# Side-chain replacements in a minibinder against a DUF3224 domain-containing protein

The target was a DUF3224 domain-containing protein from Betaproteobacteria.

Target sequence: MMTQATGAFSVSMTPTTPDADASPPSLLPQQLGRLQLLKYYSGDLQATGRGQMLTATTEVEGSAGYVAIEHVEGSLHGKRGSFVLQHSGTMARGQPQLSITIVPDSGTGDLFGISGRCQIVLQDGGHSYVLDYELHG

Starting binder sequence: MRRRRFEFVFEVPLKTANDVEVILNRQNVLAIVRRFLRERGFVEYTISLSMELVGDHVRFHIVVDAESPEDR

The predicted pose of the binder on its target:
């Protein structure tokens, strides 16, 4: 029994400050990166998302990947609480794949027991989400 | 020693909703900025980069604080 929530969001991405100041010099290859995410969701989900991205680029044009963990706090269809999304995205020589799912047992408050998956769609006026979810008591 | 500050804004259209595309564009934009600095003899600098999705574009805002031992 899946319920669907839709809406729009905005997002900004900035370098993560704690790891940018690391000493000794970074052991990470130049192909790796780390960014902060800040999202504002509107529509059926009215919430703020905060998270981190870990990225990898390659020597092949159009091929890269990322993972992210994003904490989402606010209201979903009028229920208040929070949950965590995990992202896994790749592009293989221009061909995209993206998976965004709710971390098991990450729901709090009125969102306790939430599970599901999220899709992102690019359309006029910006980015839209489609969240398919259930609440398990 | 001379201090220079550069500001760059790039707006790049996106074809997909996959954030990997933003990551690939970030790599390309940084390469342009680093080439600009290298060609002008800057060797010590810091780059601050942020990006946001604006419609179907990603906007990169880049600030560089650089030091040059001598003018070129």
């Amino acid at each position: 029994m899946m319920t669907q929530a839709t809406g729009a969001f905005s997002v900004s991405m900035t370098p993560t400050t704690p790891d940018a100041d690391a000493s000794p010099p970074s052991l990470l290859p130049q192909q790796l990166g780390r960014l902060q995410l800040l999202k504002y969701y509107s529509g059926d989900l009215q919430a703020t998302g905060r998270g981190q991205m870990l990225t990898a680029t390659t020597e092949v044009e159009g091929s890269a990947g990322y993972v992210a963990i994003e904490h989402v706090e606010g209201s979903l269809h009028g229920k208040r609480g929070s949950f965590v999304l995990q992202h896994s995205g790749t592009m293989a020589r221009g061909q995209p794949q993206l998976s965004i799912t709710i971390v098991p047992d990450s729901g709090t408050g009125d969102l306790f027991g939430i599970s599901g998956r999220c899709q992102i769609v690019l359309q006029d006026g910006g980015h839209s989400y489609v969240l398919d979810y259930e609440l398990h008591g | 020693m001379r201090r220079r500050r550069f500001e760059f804004v790039f707006e790049v259209p996106l074809k997909t909703a996959n954030d990997v595309e933003v990551i690939l564009n970030r790599q390309n934009v940084l390469a342009i900025v680093r080439r600009f600095l290298r060609e002008r003899g800057f060797v010590e600098y810091t780059i601050s980069l942020s990006m946001e999705l604006v419609g179907d574009h990603v906007r990169f805002h880049i600030v560089v604080d650089a030091e040059s031992p001598e003018d070129r």

Every structure and binding outcome described here was computed rather than measured.

## Round 1: Leu53 to Ile

Binder Leu53, in the second strand, formed a backbone hydrogen bond with target Val11 and packed against Val11 and His127. With Ile there, the design was predicted to bind no differently. The same contacts persisted, suggesting that either branching pattern suited this site. The starting design remained the parent.

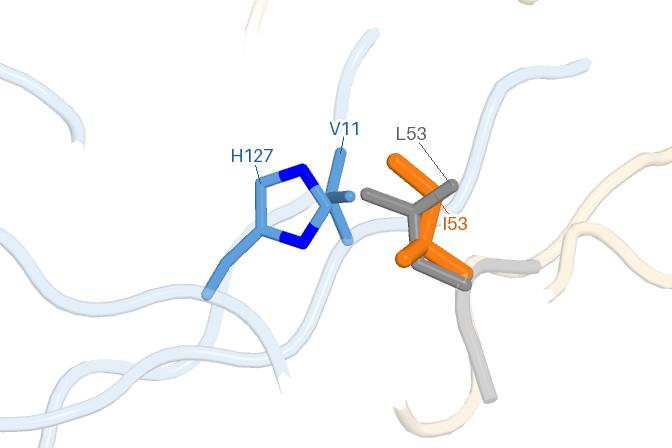
Leu53 to Ile beside target Val11 and His127, with the old side chain gray, the new one orange and target residues blue. These views use one predicted model apiece and draw its polar contacts as dashes; the text follows the consensus of the predictions, so the two can differ.

## Round 2: Ala17 to Val and Glu21 to Asp

Binder Ala17, in a loop, lay against target Ile120 and Val121, while Glu21, in the first helix, grazed target Met91. Versus the parent, the variant was predicted to be the weaker binder and was discarded. It could not be placed confidently on the target. Valine may have crowded the loop, although the replacements were not separated.

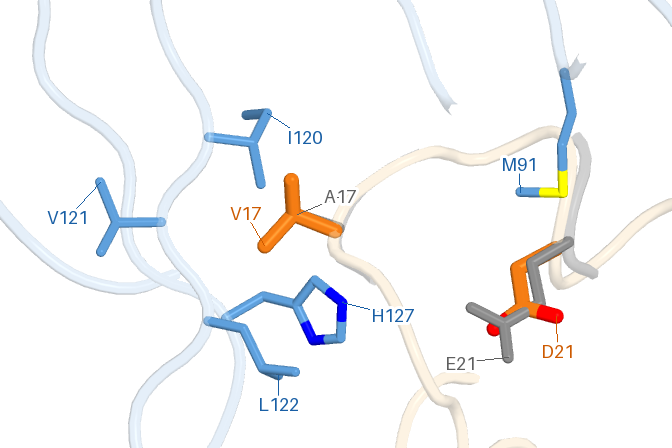
Ala17 to Val and Glu21 to Asp, with target Met91, Ile120 and Val121.

## Round 3: Leu24 to Phe and Arg26 to Glu

In the binder's helix, Leu24 packed against target Gly62, Ala64 and Met91, and Arg26 brushed target Leu35. Predicted binding strength was far lower than for the parent, which was retained. No reliable binding arrangement emerged. An oversized ring or a negative charge near the target's acidic loop could have been responsible.

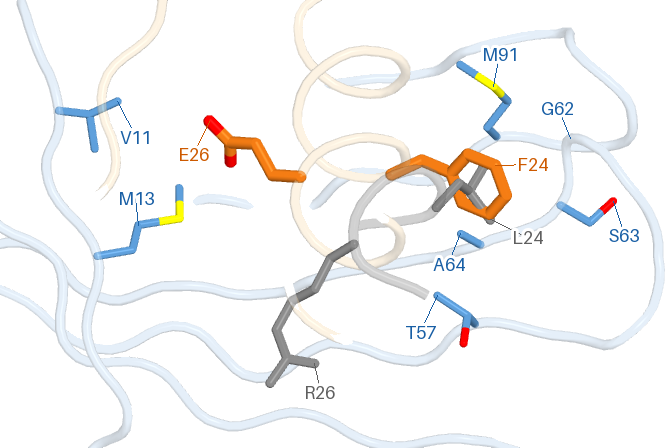
Leu24 to Phe and Arg26 to Glu, with target Met13, Gly62, Ala64 and Met91.

## Round 4: Val43 to Thr and Met51 to Ile

In the binder's second strand, Val43 had no persistent target contact, whereas Met51 paired with the backbone of target Met13 and packed against Met13 and Leu35. The computed outcome was a gain, making this the new parent.

Thr43 stayed off the interface, and Ile51 kept only the Met13 contacts. Binder Leu49 gained target Pro15, while binder Ile23 lost target Met53. Both new residues are β-branched and may have steadied the strand, but neither could be credited alone.

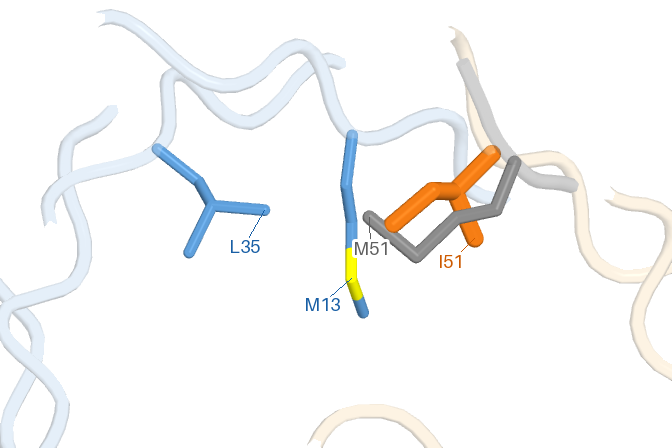
Met51 to Ile, with target Met13 and Leu35.

## Round 5: Val20 to Gln

Binder Val20, in the helix, rested on target Ala64, Gly65, Tyr66, Gly89, Thr90 and Met91. The Gln variant was predicted to bind worse and was not kept.

Gln20 left Ala64 and Gly65 and hydrogen-bonded to the backbone of target Thr90 and Gln97, while binder Asn18 lost its bonds to those same residues. The longer amide apparently displaced an existing partner, and new packing on target Met53 by binder Asp19 and Ile23 did not compensate.

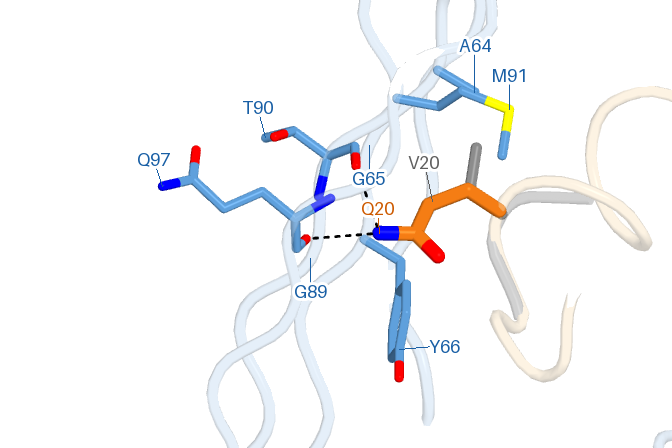
Val20 to Gln, with target Ala64, Tyr66, Thr90 and Gln97.

## Round 6: Gln27 to Tyr and Leu49 to Arg

The binder's helical Gln27 packed against and hydrogen-bonded to target Thr57, and its strand residue Leu49 touched target Pro15. The variant was probably the weaker binder in the modelled comparison, so the parent stood.

Tyr27 scarcely reached Thr57. Arg49 kept Pro15 and added a salt bridge to target Asp19, an ion pair that perhaps could not repay the lost hydrogen bond.

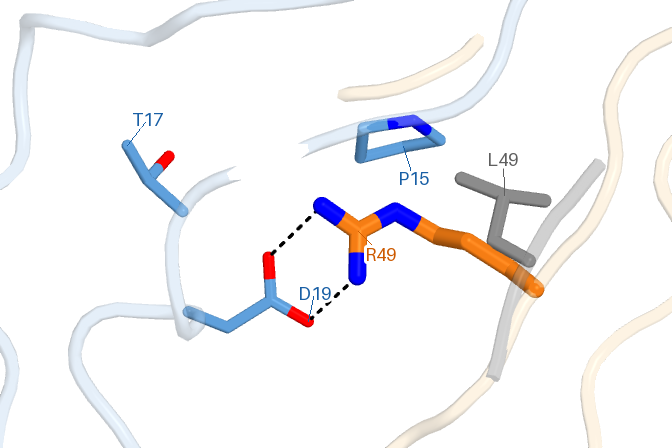
Leu49 to Arg, with target Pro15 and Asp19.

## Round 7: Ala17 to Gly

In the parent, binder Ala17 packed against target Ile120, Val121 and Leu122. Predicted binding strength with Gly seemed level with that of the parent, which was kept. Gly17 only skimmed target Leu98, Ile120, Leu122 and His127, while binder Ile23 regained target Met53. The alanine methyl group therefore appeared dispensable.

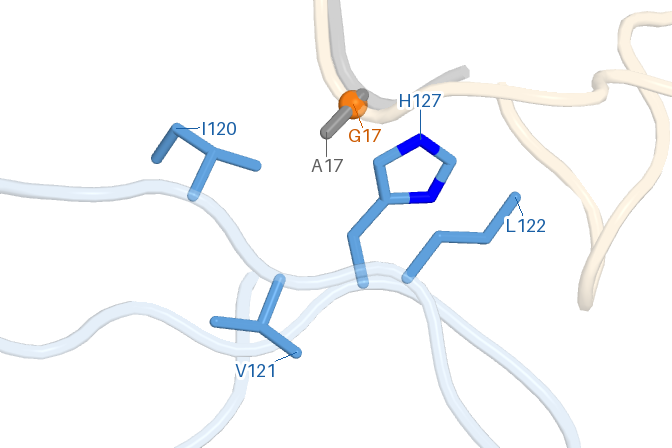
Ala17 to Gly, with target Ile120, Val121, Leu122 and His127.

## Round 8: Leu14 to His and Glu52 to Pro

Binder Leu14, in a loop, lightly touched target Leu122 and His127, and strand residue Glu52 grazed target Val11 and Ser12. The predicted outcome was a large loss, and both replacements were dropped.

The complex could not be modelled with confidence. Proline lacks a backbone amide hydrogen and may have distorted the strand that paired with the target, although the more polar His14 could also have contributed.

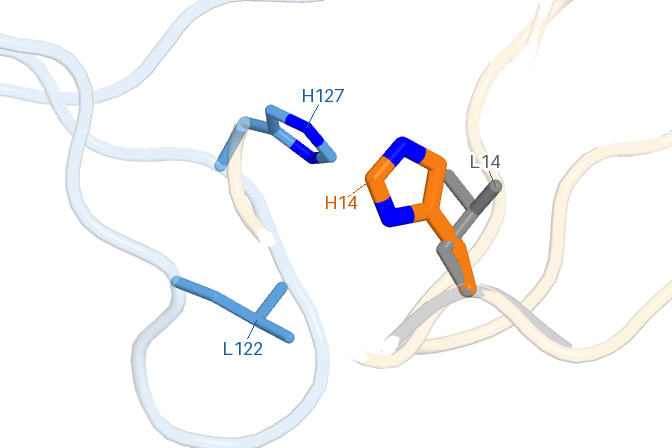
Leu14 to His, with target Leu122 and His127.

## Round 9: Asn18 to Lys and Ile51 to Met

The binder's loop residue Asn18 hydrogen-bonded to the backbone of target Thr90 and Gln97 and packed against Pro96; binder Ile51 paired with target Met13. The variant was predicted to bind far worse and was set aside.

Its position on the target was uncertain. Because Met51 had supported a defined interface in the starting design, suspicion fell mainly on Lys18, which could not reproduce the short amide's bonding geometry.

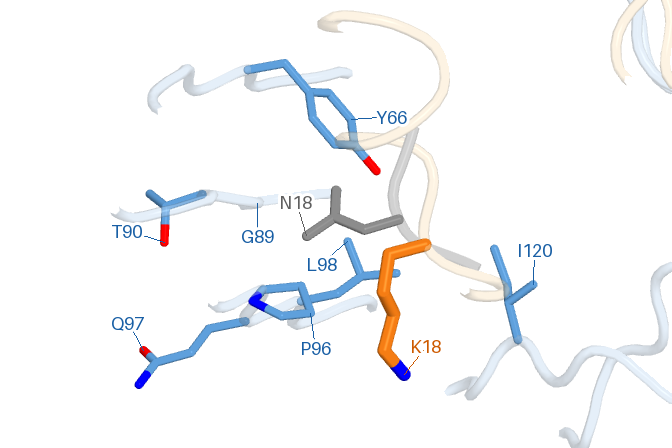
Asn18 to Lys, with target Thr90, Pro96 and Gln97.

## Round 10: Asn18 to Leu

Here binder Asn18, the partner of target Thr90, Pro96 and Gln97, was replaced alone. Against the parent, the Leu variant was expected to be the weaker binder, so Asn stayed.

Leu18 held no lasting target contact, although binder Ile23 regained target Met53. Leucine is close to asparagine in size but has no side-chain hydrogen-bonding groups, which implied that the amide itself mattered.

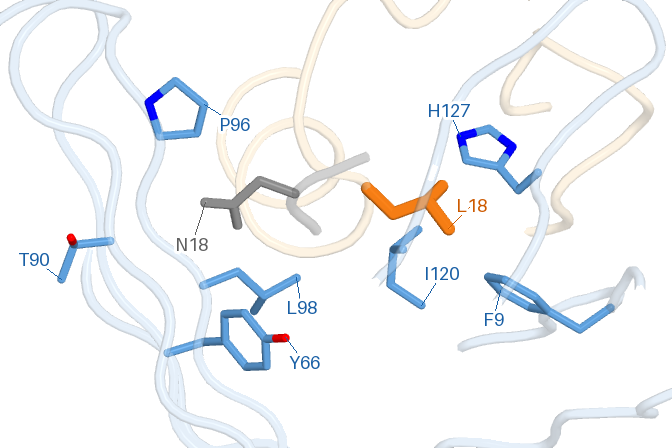
Asn18 to Leu, with target Tyr66, Thr90 and Pro96.

## Round 11: Ile47 to Arg and Ile51 to Leu

Along the binder's second strand, Ile47 just reached target Asp19, and Ile51 paired with and packed against target Met13. Modelled binding strength was lower than for the parent, which was retained.

Arg47 formed a salt bridge with target Asp19, and Leu51 preserved the Met13 contacts, so the contacts did not explain the decline. Removing two β-branched residues may have weakened the strand.

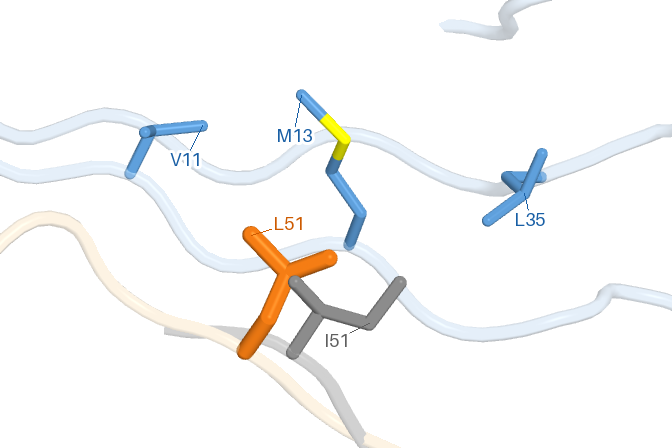
Ile51 to Leu, with target Val11, Met13 and Leu35.

## Round 12: Asp56 to Thr

Binder Asp56, in a loop, sat close to the similarly charged target Asp124. The predicted outcome for Thr was a gain, and this variant became the parent.

Thr56 packed against target Leu122, and binder Ile23 recovered target Met53. The neutral side chain probably relieved charge repulsion while offering some nonpolar surface to the leucine.

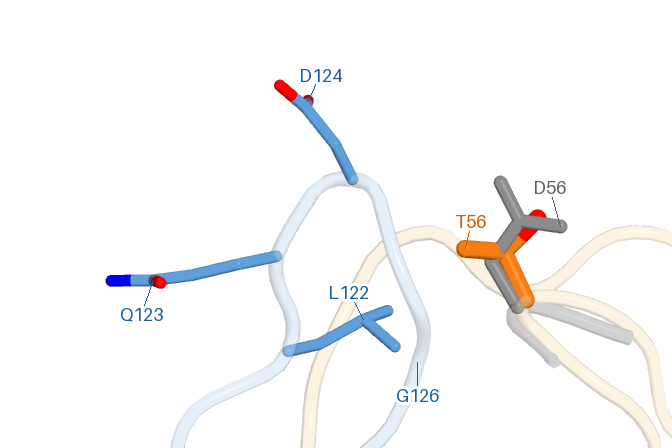
Asp56 to Thr, with target Leu122 and Asp124.

## Round 13: Ile51 to Gly

Binder Ile51 met target Met13 through both backbone and side chain. The Gly variant was predicted to bind worse and was discarded.

The backbone hydrogen bond survived, but packing on Met13 disappeared, as did binder Leu49's contact with target Pro15. Strand pairing seemed to need support from a side chain, and glycine's flexibility may have added to the cost.

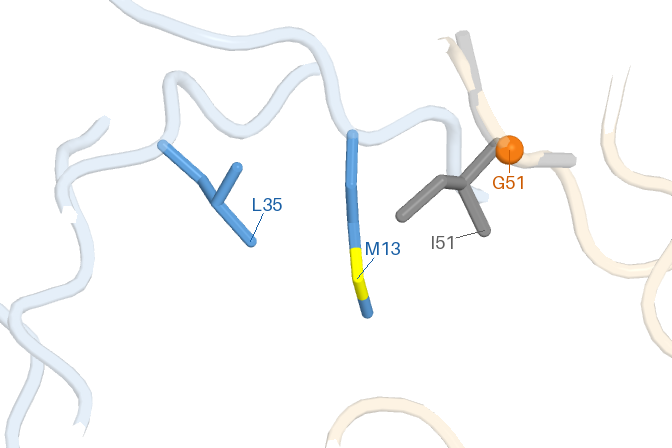
Ile51 to Gly, with target Met13 and Leu35.

## Round 14: Val20 to Ala and Arg34 to Lys

In the binder's helix, Val20 covered the target patch around Tyr66 and Met91, and Arg34 grazed target Asp21. Versus the parent, this variant was predicted to be the stronger binder and took its place.

Ala20 retained target Ala64, Tyr66, Thr90 and Met91 but left Gly65 and Gly89. Lys34 packed against target Asp21 and hydrogen-bonded to its backbone. Binder Asp19 took over from Ile23 in contacting target Met53, and binder Glu21 gained target Met91. The smaller, helix-favoring alanine may have improved seating, though Lys34 could equally explain the result.

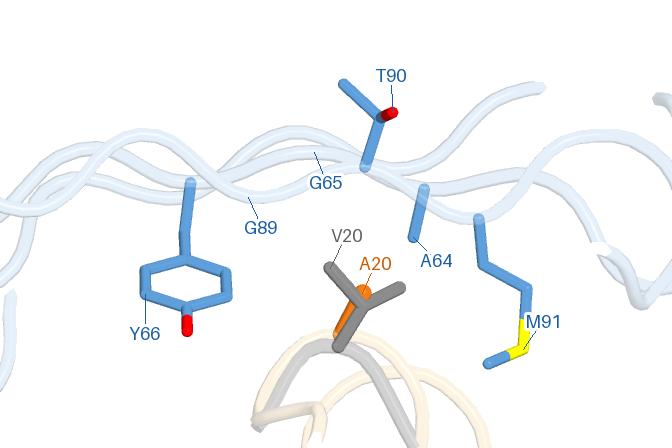
Val20 to Ala, with target Ala64, Tyr66, Thr90 and Met91.

## Round 15: Arg26 to Tyr and Gln27 to Lys

The binder's helical Arg26 lightly touched target Pro15 and Asp21, while Gln27 packed against and hydrogen-bonded to target Thr57. Computed binding strength was higher than for the parent, and both replacements were carried forward.

Tyr26 packed against Pro15, a typically favorable pairing of aromatic and proline rings. Lys27 still lay against Thr57 but now bonded to the backbone of target Thr58, and binder Ile23 regained target Met53. Either replacement may have helped.

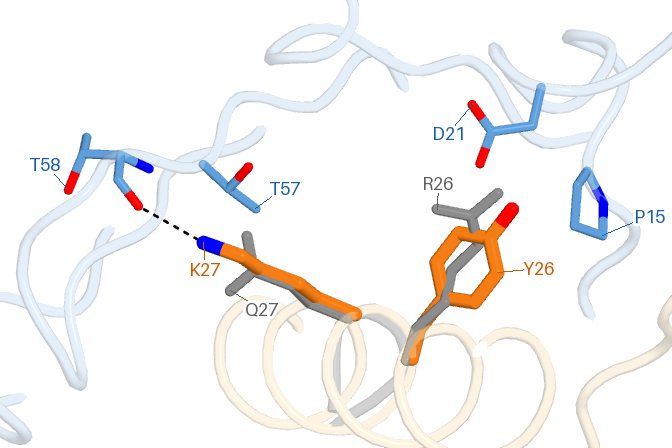
Arg26 to Tyr and Gln27 to Lys, with target Pro15, Asp21, Thr57 and Thr58.

## Round 16: Asn25 to Lys and Tyr45 to Trp

The binder's helical Asn25 made no consistent target contact, and its strand residue Tyr45 packed against target Asp21. The predicted outcome was a wash, leaving the parent unchanged.

Lys25 also stayed clear, Trp45 only brushed Asp21, and binder Thr56 gained target Gly125. The larger ring apparently found no additional useful surface.

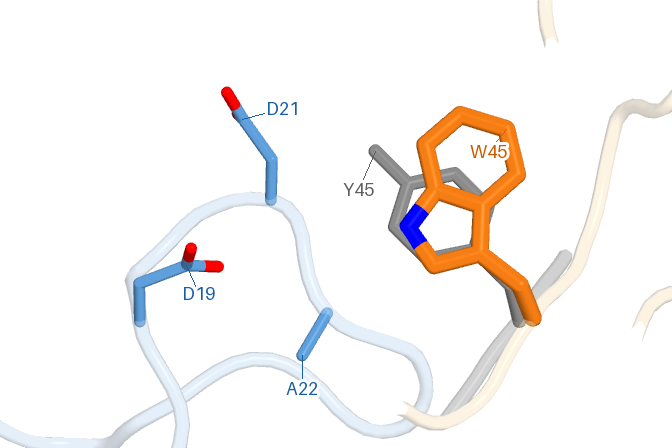
Tyr45 to Trp, with target Asp19, Asp21 and Ala22.

## Round 17: Ala17 to Gly and Ile23 to Val

Binder Ala17 lay against target Ile120, Val121 and Leu122, and helical Ile23 against target Met53, Thr55 and Tyr66. The variant was predicted to bind about as well as the parent, which was retained.

Gly17 again made only glancing contacts, and Val23 touched target Thr55 and Ala64. Binder Asp19 lost target Met53 and its backbone hydrogen bond to Tyr66, while binder Ala20 lost target Ala64. The contacts did not explain why these losses were tolerated.

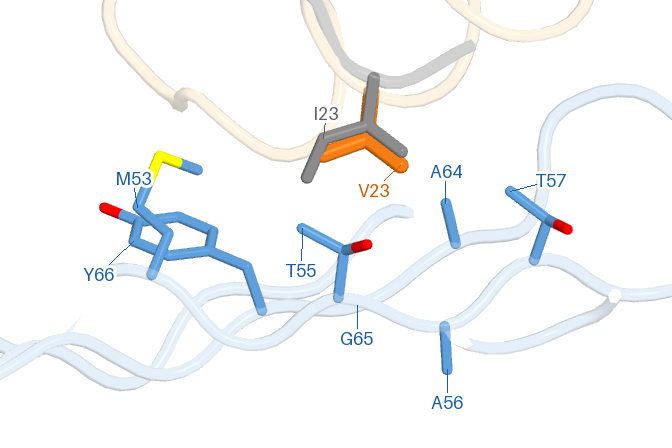
Ile23 to Val, with target Met53, Thr55, Ala64 and Tyr66.

## The resulting design and the target's preferences

The best design came from round 15 and carried Val20 to Ala, Arg26 to Tyr, Gln27 to Lys, Arg34 to Lys, Val43 to Thr, Met51 to Ile and Asp56 to Thr. It was predicted to bind far better than the starting design, through a confidently modelled interface.

Final binder sequence: MRRRRFEFVFEVPLKTANDAEVILNYKNVLAIVKRFLRERGFTEYTISLSIELVGTHVRFHIVVDAESPEDR

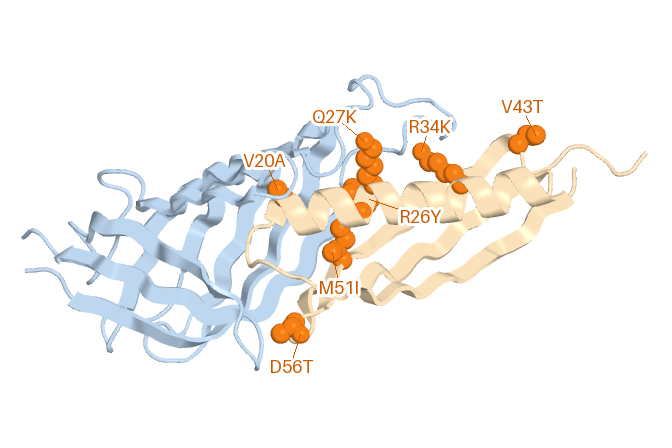
The whole final complex, with the target pale blue, the binder pale orange and side chains differing from the start as orange spheres.

The predictions favored a binder strand paired with target Val11 and Met13, carrying Ile at position 51 and Leu or Ile at 53. In the binder's loops, they favored Asn18 for bonding to the backbone of target Thr90 and Gln97, a small Ala or Gly at 17, and neutral Thr56 near target Asp124.

Along the binder's helix, the preferred design placed small Ala20 and aliphatic Ile23 and Leu24 on the target surface around Ala64, Tyr66 and Met91. Binder Tyr26 met target Pro15, Lys27 reached target Thr58, and Lys34 formed salt bridges with target Asp19 and Asp21, although the replacements at 20, 26, 27 and 34 were adopted only in pairs.

The predictions argued against losing the binder's Asn18 amide, or placing Gln at 20, Gly at 51 or Asp at 56. Paired replacements cast less certain doubt on bulkier residues at 17 and 24, proline at 52, and arginine at 47 or 49, where a new salt bridge was not enough to improve predicted binding.